A histidine near the end of a short helix, with a proline beside it and a glutamate-rich strand close by, marks the site on this target, a DUF6916 domain-containing protein from Oxalobacteraceae. The binder is an antibody Fv with a heavy chain (HC) and a light chain (LC), each numbered sequentially. All structures here, and whether each mutation helps or hurts binding, are computed predictions that no measurement has confirmed.

Target sequence: MTISLEQVHPLIGNKFQLETSNGVMHLELVEAEERPRRGIPENFRTPLLLIFAGSSRQPLAQDNYFVEHPALGRHVWTIAPTLADHAKGQYQRPHEDGGTCVYYQVFFN

Starting Fv: VH: QVQLVQSGAEVKKPGASVKVSCKGSGYSIRRSLVHWVRQAPGQRLEWIGEIVPALSFTKYNQKFKGRVTLTVDISASTAYMELSSLRSEDTAVYYCARLVRYRRGREIDIIWGQGTLVTVSS VL: DVVMTQSPLSLPVTPGEPASISCRSSQSLLYPYSPLRLNWYLQKPGQSPQLLIYGVSNRASGVPDRFSGSGSGTDFTLKISRVEAEDVGVYYCMQHNDYSATFGQGTKVEIK

Predicted structure:
């Protein structure tokens, strides 16, 4: 699977559909950035980090999930909860369903 | 500095087609979302559609269904809008606009081309 | 399609005074997980449009802090705390959902 920054960056703010044991849910892509290579060999990809927002009322454990977006198709991604920098500023908001926004990362190396 | 330069004004007959180009410099088209918008004389801005260049993924305003085609040439950093079966009501200034994102996508800007006047007259 | 309705359509202003422009959508722009995609643009005389506000309330790069946006659901507002002569032009709100984008009619702001 080769997802690039150029593919996902225009999709920030879009819903991504996940399949879970409790049915279909959505996450919002809120950040995408390449991470420093820190001396890794040229034949390795530049690391790519995606941050998604979801609801505290539908929490996800770290696992592999089927993730779908009309522009990207269907993929299996490892999604893990994350904290800290993503809770600052515009991403610290009440979720419409009465909970709060919680954040997840997807990392490609 | 990011800059968008559109092709020059065009005069067309009803029933013809027009293809407007939008060439960018200073920012990769691969990382942009490209909108097309028009403004007929004295009218509001009207969205035509958009394209995600890296995915060739398009959305179109249903008003133009079947008449508009959006494409990109990534190596030339150029987006194209083709409108067919032209009518007098299609007389307008046509704009391209590229959405770019900064700071992990938290901050955006939208950069507009200078506009292309398309006149449809018999 | 979502219809965007602006009020007023013409707004004569006195420099130094506040101004307010209303934008109403025919459908709620709230989505459970998606941020609002409500933007404001200024088209100065003879120029292409320029982005002022994105996502309801975020100022675009280089936009003075006298401009602010607010609202939710169907009702949105652009405020200029102190109008300056350079603020003249036509202001548009725009929504962008998963299917389409639509603009309001525009509000012409001019010095009286």
């Amino acid at each position: 699977m080769t997802i690039s920054l150029e593919q996902v960056h225009p999709l920030i703010g879009n819903k991504f559909q996940l399949e879970t044991s409790n049915g279909v849910m959505h996450l919002e892509l809120v950040e995408a950035e390449e991470r420093p290579r820190r001396g890794i060999p040229e034949n390795f990809r530049t690391p790519l980090l995606l941050i998604f927002a979801g609801s505290s009322r539908q929490p996800l454990a770290q696992d592999n999930y089927f993730v779908e977006h009309p522009a990207l198709g269907r993929h299996v991604w490892t999604i893990a909860p994350t904290l800290a920098d993503h809770a600052k500023g515009q991403y610290q908001r009440p979720h419409e369903d009465g909970g709060t926004c919680v954040y997840y990362q997807v990392f490609f190396n | 500095q990011v800059q968008l330069v559109q092709s020059g004004a065009e005069v067309k007959k009803p029933g013809a087609s027009v293809k407007v180009s939008c060439k960018g410099s200073g920012y990769s088209i691969r990382r942009s979302l490209v909108h097309w918008v028009r403004q007929a004389p004295g009218q509001r801005l009207e969205w035509i559609g958009e394209i995600v260049p890296a995915l060739s993924f398009t959305k179109y305003n249903q008003k133009f269904k079947g008449r508009v085609t959006l494409t990109v040439d990534i190596s030339a950093s150029t987006a194209y809008m083709e409108l067919s079966s032209l009518r007098s009501e299609d007389t307008a200034v046509y704009y391209c606009a590229r959405l770019v994102r900064y700071r992990r996508g938290r901050e955006i800007d939208i950069i507009w081309g200078q506009g292309t006047l398309v006149t449809v007259s018999s | 399609d979502v219809v965007m309705t602006q009020s007023p359509l013409s707004l004569p202003v006195t420099p130094g005074e506040p101004a307010s422009i209303s934008c109403r959508s025919s459908q709620s722009l709230l989505y459970p997980y998606s941020p609002l995609r409500l933007n404001w643009y200024l088209q100065k005389p003879g120029q292409s449009p320029q982005l002022l506000i994105y996502g309801v309330s975020n100022r675009a790069s280089g936009v003075p802090d006298r401009f602010s946006g607010s609202g939710s659901g169907t009702d949105f507002t652009l405020k200029i705390s102190r109008v300056e002569a350079e603020d003249v032009g036509v202001y548009y709100c725009m929504q962008h959902n998963d299917y389409s984008a639509t603009f309001g009619q525009g509000t012409k702001v001019e010095i009286k």

At the start, HC supplies nearly the whole interface. Its CDR-H1 meets target E6, CDR-H2 covers target Q7, P10 and P70 to L72, and CDR-H3 reaches target H9, I12, E31 and E33. Each variant is made from, and compared with, the best design so far, called the parent sequence.

The first variant is HC L55D/LC R37M. HC L55 rests against target Q7, A71 and L72, while LC R37 grazes target G13 and N14. It ranks far lower, and no reliable pose emerges. A carboxylate is plausibly costly to bury beside alanine and leucine, though the two mutations are not separated.

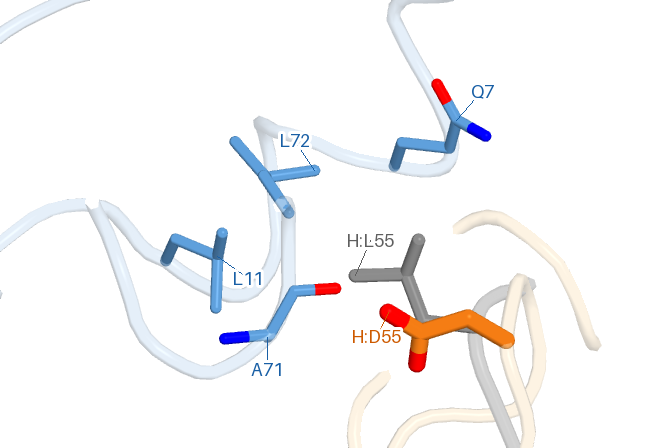
HC L55D laid onto the parent pose near target Q7, L11, A71 and L72, with the old side chain gray, the new one orange and target residues blue. These views use one predicted model apiece and draw its polar contacts as dashes; the text follows the consensus of the predictions, so the two can differ.

In HC F57Y/LC R37N, the phenylalanine being replaced lies on target P70 and A71, and the arginine again only skims target G13 and N14. The pair is computed to be unfavorable. Its placement is uncertain, so new contacts cannot be read. The added hydroxyl may suit that nonpolar patch poorly, or the loss of LC R37 may matter.

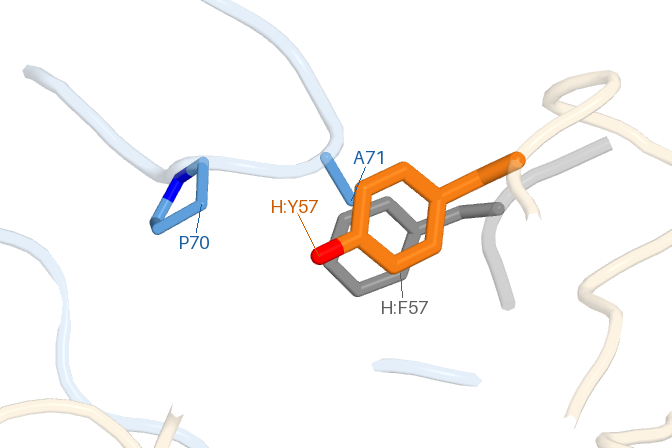
HC F57Y beside target P70 and A71.

HC L99I/Y102G changes two CDR-H3 residues that have no consistent contact with the target. The variant comes out ahead in the prediction and becomes the parent sequence. HC G102 brushes target H9, and neighboring HC R103 gains a salt bridge to target E33, while LC Y33 loses contact with target H95. Glycine may let the loop turn its arginine toward the acidic strand, but the isoleucine could also contribute.

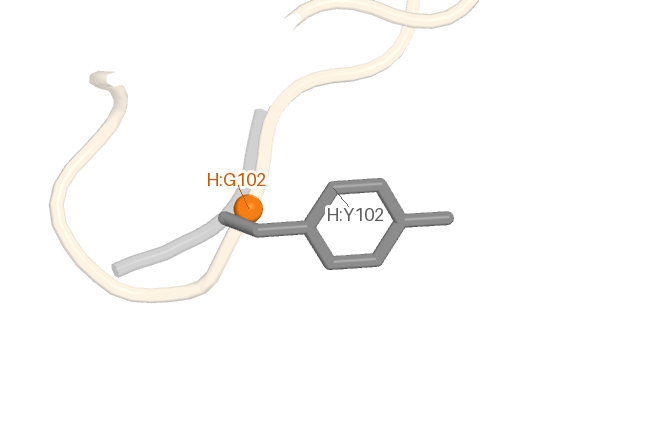
HC Y102G, with no target residue near enough to be drawn.

LC P32H replaces a CDR-L1 proline that makes no lasting target contact. This single mutation ranks higher and is carried forward. The histidine lies against target E28 and hydrogen-bonds to it. Proline has no hydrogen-bond donor, even in its backbone, so the gain may reflect removing proline as much as adding an imidazole.

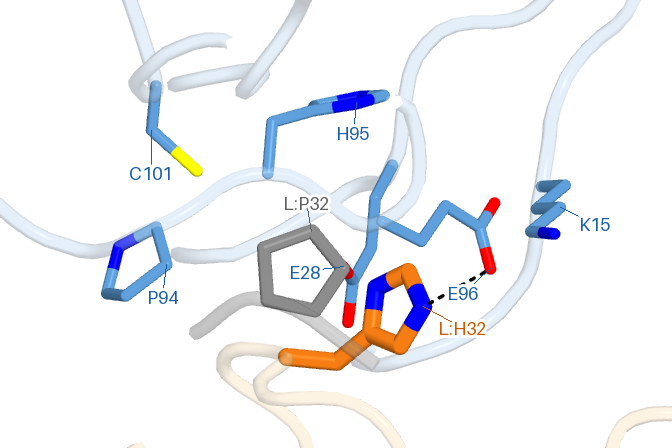
LC P32H among target K15, E28, P94, H95, E96 and C101.

LC Y33F removes the hydroxyl from a tyrosine that contacts target V30, Q90 and R93 and bonds through its backbone to target E28. The variant ranks about level with the parent sequence, which keeps its tyrosine. Phenylalanine preserves the backbone bond and sits among target E28, V30, A53, R93, C101 and Y103, suggesting that the ring and main chain matter more here than the hydroxyl.

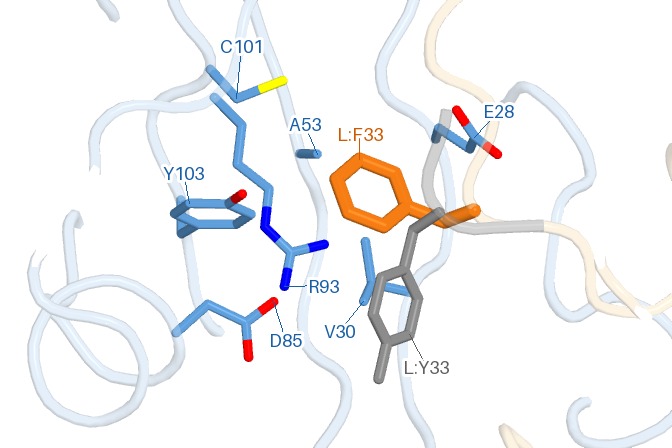
LC Y33F with target E28, V30, A53, R93, C101 and Y103.

HC K59L/LC S34L puts leucine at two polar positions. HC K59 hydrogen-bonds to target N14, and the backbone of LC S34 to target E28. The result is computed to be strongly unfavorable. HC L59 finds no stable partner, LC L34 only grazes target N14 and K15, and the pose shifts. New HC contacts form with target H9, L11 and H86, but HC R103 no longer rests on target E33 and LC H32 leaves target E28. The new contacts apparently cannot make up for the lost polar ones.

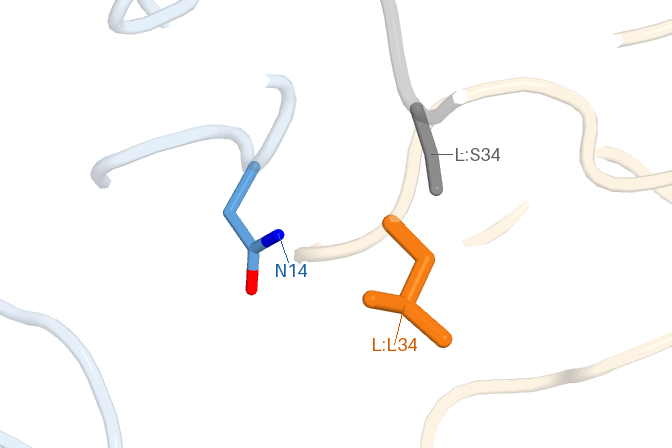
LC S34L near target N14, with the old binder laid onto the new pose.

In HC R31I/LC H32P, the outgoing arginine touches target E6 and hydrogen-bonds to target H9, and the histidine holds target E28. This variant comes out behind in the prediction. HC I31 keeps only the E6 contact, and LC P32 merely skims target E96. HC R101 and R103 lose their hydrogen bonds with target H9, LC Y33 leaves target V30, and HC R104 comes near the like-charged target R35. Restoring proline probably undoes the earlier gain, and the isoleucine may add to the cost.

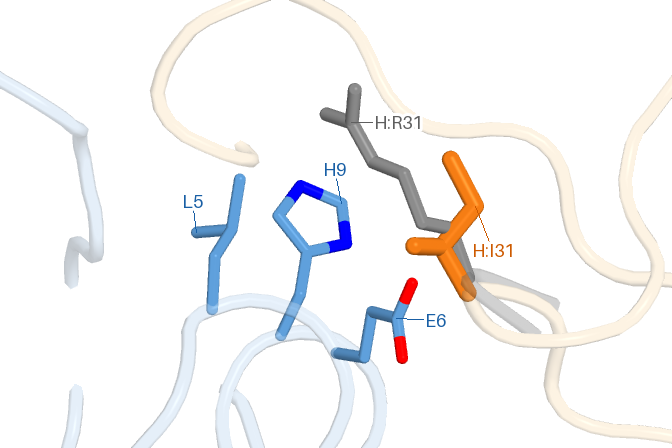
HC R31I beside target L5, E6 and H9.

HC L55R/LC Y33D introduces two charges. HC L55 sits against target Q7, A71 and L72; LC Y33 covers target V30, Q90 and R93, with a backbone bond to target E28. The variant falls far behind in the prediction and has no dependable pose. Aspartate would plausibly be repelled by target E28. Both charges tried at HC 55 accompany large losses, consistent with a nonpolar patch, although neither is tested alone.

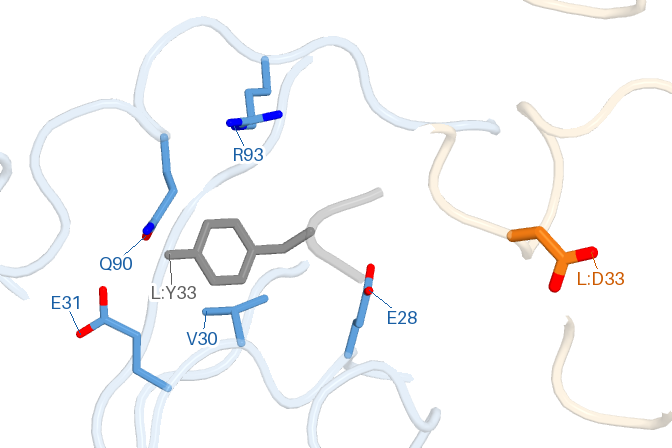
LC Y33D laid onto the parent pose near target E28, V30, E31, Q90 and R93.

HC L33Y/R101K alters two residues facing the helix. HC L33 lightly touches target P10, and HC R101 leans on target H9 and hydrogen-bonds to its backbone. The combination ranks far lower, with no trustworthy model of the complex. Tyrosine may be too bulky beside target P10, and lysine lacks the flat guanidinium group that can lie along a histidine.

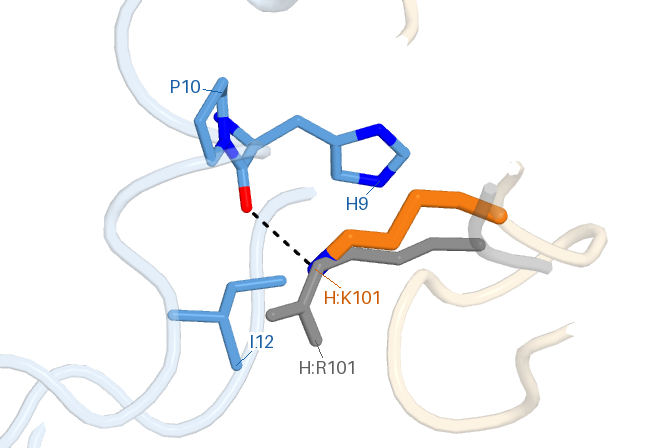
HC R101K with target H9, P10 and I12.

Next is HC R104N/LC D98L. HC R104 lies across target E31 and E33 and makes a main-chain hydrogen bond with the backbone of target A32, whereas LC D98 has only glancing contact with target G13 and K15. These mutations are computed to be highly unfavorable, and the binder cannot be placed with confidence. Taking a positive charge from between two glutamates is a likely cause, though the aspartate near target K15 may also count.

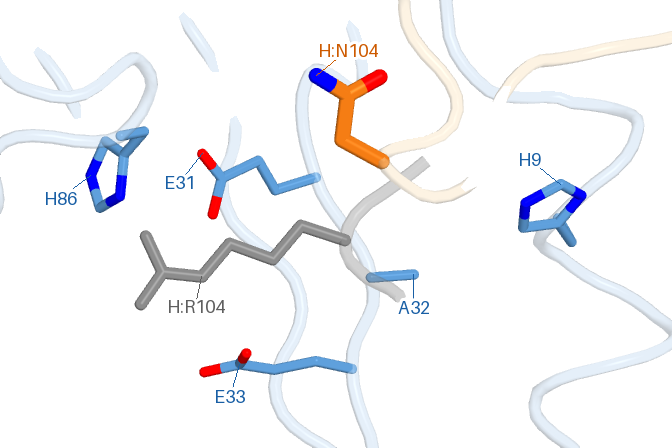
HC R104N among target H9, E31, A32, E33 and H86.

HC R101F/LC H32L exchanges two hydrogen-bonding residues for nonpolar ones: the arginine engages target H9 and its backbone, the histidine target E28. The variant ranks higher, and both mutations enter the parent sequence. HC F101 lies over target H9 and P10, and LC L32 bonds to target E28 through its backbone. HC R106 also gains contact with target V30, and LC P35 with target I12. An aromatic face plausibly suits the histidine and proline rings, while E28 seems not to need an imidazole partner. Neither mutation can be credited alone.

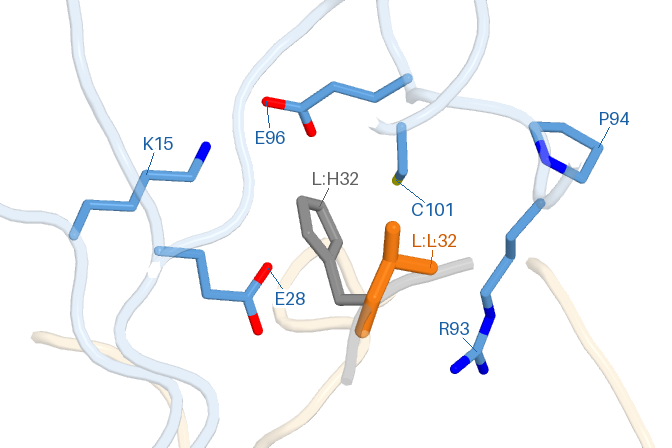
LC H32L with target K15, E28, R93, P94, E96 and C101.

HC L33F/LC S34N enlarges a leucine that just reaches target P10 and a serine that sits against target G13. In the prediction it comes out far behind, without a credible pose. Crowding is a reasonable guess, since both aromatic residues tried at HC 33 accompany large losses, and the serine may have little room to grow against the target loop.

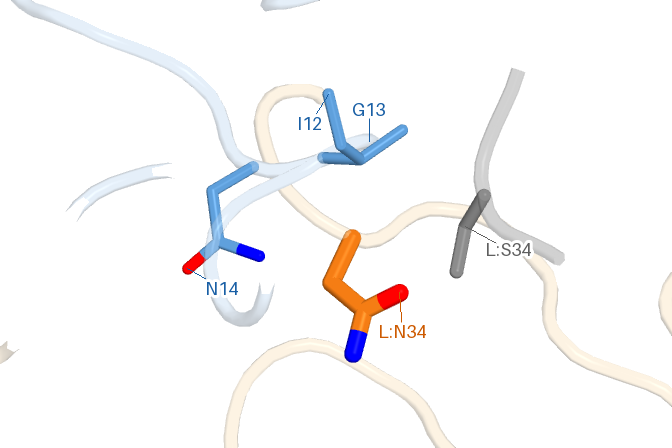
LC S34N laid onto the parent pose near target I12, G13 and N14.

In HC R30K/LC Y31H, the original arginine grazes target E6 and the tyrosine rests on target K15. The change is computed to be roughly neutral and is not kept. HC K30 meets target E6 more fully, LC H31 hydrogen-bonds to the backbone of target G13, and HC L33 settles against target P10. These positions may be tolerant, or the two effects may cancel.

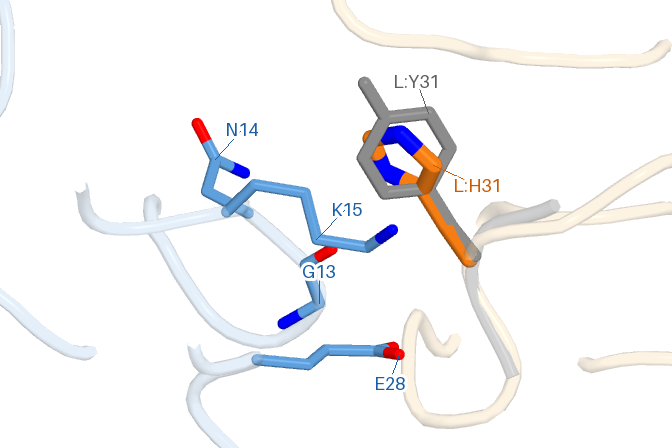
LC Y31H beside target G13, N14, K15 and E28.

HC F57L/LC S34Y shrinks the residue covering target P70 and A71 and enlarges the one against target G13. It ranks lower than the parent sequence. HC L57 only brushes target A71, and LC Y34 makes faint contact with target I12, G13 and E28. HC L55 trades target L72 for L11, and LC Y33 loses target Y103. Leucine probably covers the proline patch less well than a ring does, and the tyrosine may displace CDR-L1.

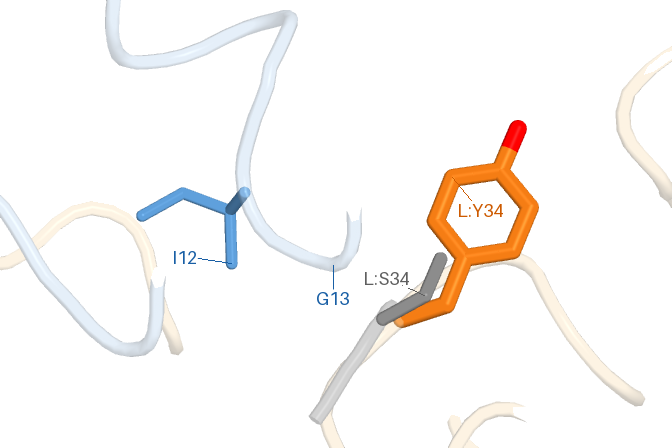
LC S34Y next to target I12 and G13.

HC R106W/LC L32R removes an arginine lying along target V30 and E31, and adds one where the leucine backbone bonds to target E28. The variant is computed to be very unfavorable, and its pose is unresolved. Tryptophan gives up a positive charge beside the acidic strand. The new arginine might pair with target E28, but could also be repelled by target K15 and R93, so the cause remains open.

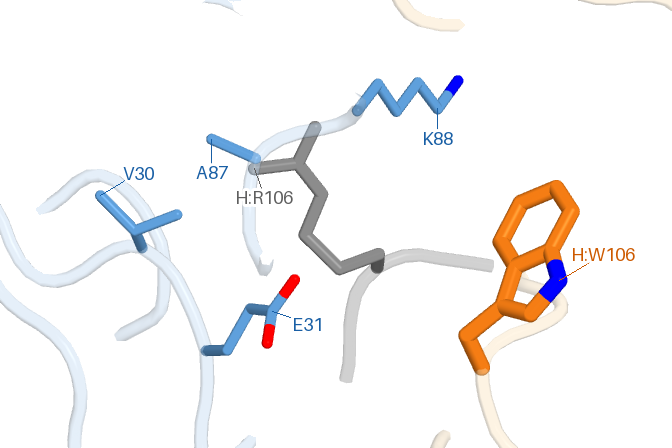
HC R106W laid onto the parent pose near target V30, E31, A87 and K88.

LC L32F changes only the leucine whose backbone bonds to target E28. It comes out about even in the prediction, so leucine stays. Phenylalanine makes the same backbone bond, and HC L33 gains contact with target P10. This fits a position that works mainly through its main chain.

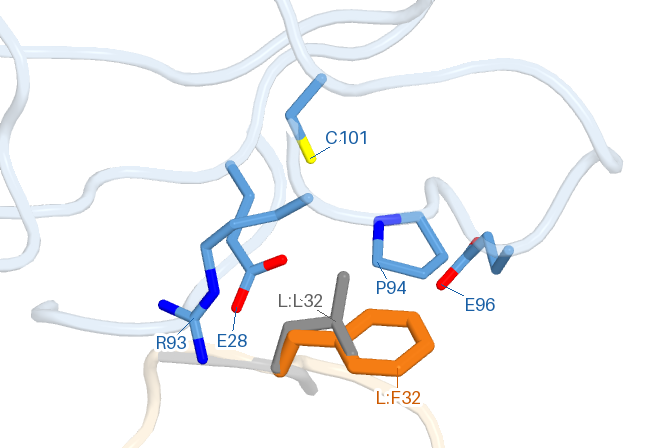
LC L32F among target E28, R93, P94, E96 and C101.

The best design overall carries HC L99I/R101F/Y102G and LC P32L. It ranks far higher than the starting Fv, and its interface is predicted with confidence.

Final Fv: VH: QVQLVQSGAEVKKPGASVKVSCKGSGYSIRRSLVHWVRQAPGQRLEWIGEIVPALSFTKYNQKFKGRVTLTVDISASTAYMELSSLRSEDTAVYYCARIVFGRRGREIDIIWGQGTLVTVSS VL: DVVMTQSPLSLPVTPGEPASISCRSSQSLLYLYSPLRLNWYLQKPGQSPQLLIYGVSNRASGVPDRFSGSGSGTDFTLKISRVEAEDVGVYYCMQHNDYSATFGQGTKVEIK

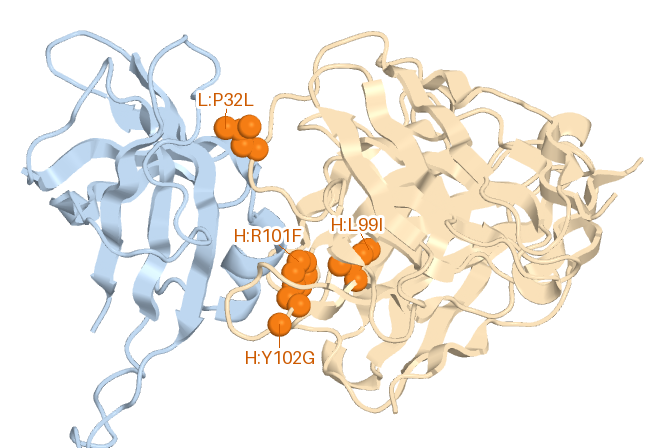
The whole final complex, with the target pale blue, the binder pale orange and the side chains that differ from the start as orange spheres.

The predictions favor a binder that covers the target helix and the adjoining P70 to L72 patch with nonpolar side chains. HC V52 and F101 meet target P10, with the phenylalanine also over H9; HC L55 lies against target Q7, A71 and L72; and HC F57 covers target P70 and A71. Along target E31 to E33 they favor positive charge, supplied by HC R103, R104 and R106 from a loop with glycine at HC 102 and backbone hydrogen bonds to target H9 and A32.

Target E28 is best met by the backbone of LC 32 and 33. Histidine, leucine and phenylalanine all appear workable at LC 32, while LC 33 does about equally well with tyrosine or phenylalanine over target V30 and R93. The clearest thing to avoid is proline at LC 32. On the weaker evidence of paired mutations, the predictions also disfavor charge at HC 55, an acid at LC 33, aromatic bulk at HC 33, larger replacements for LC S34, and giving up HC F57 or the CDR-H3 arginines that face the glutamates.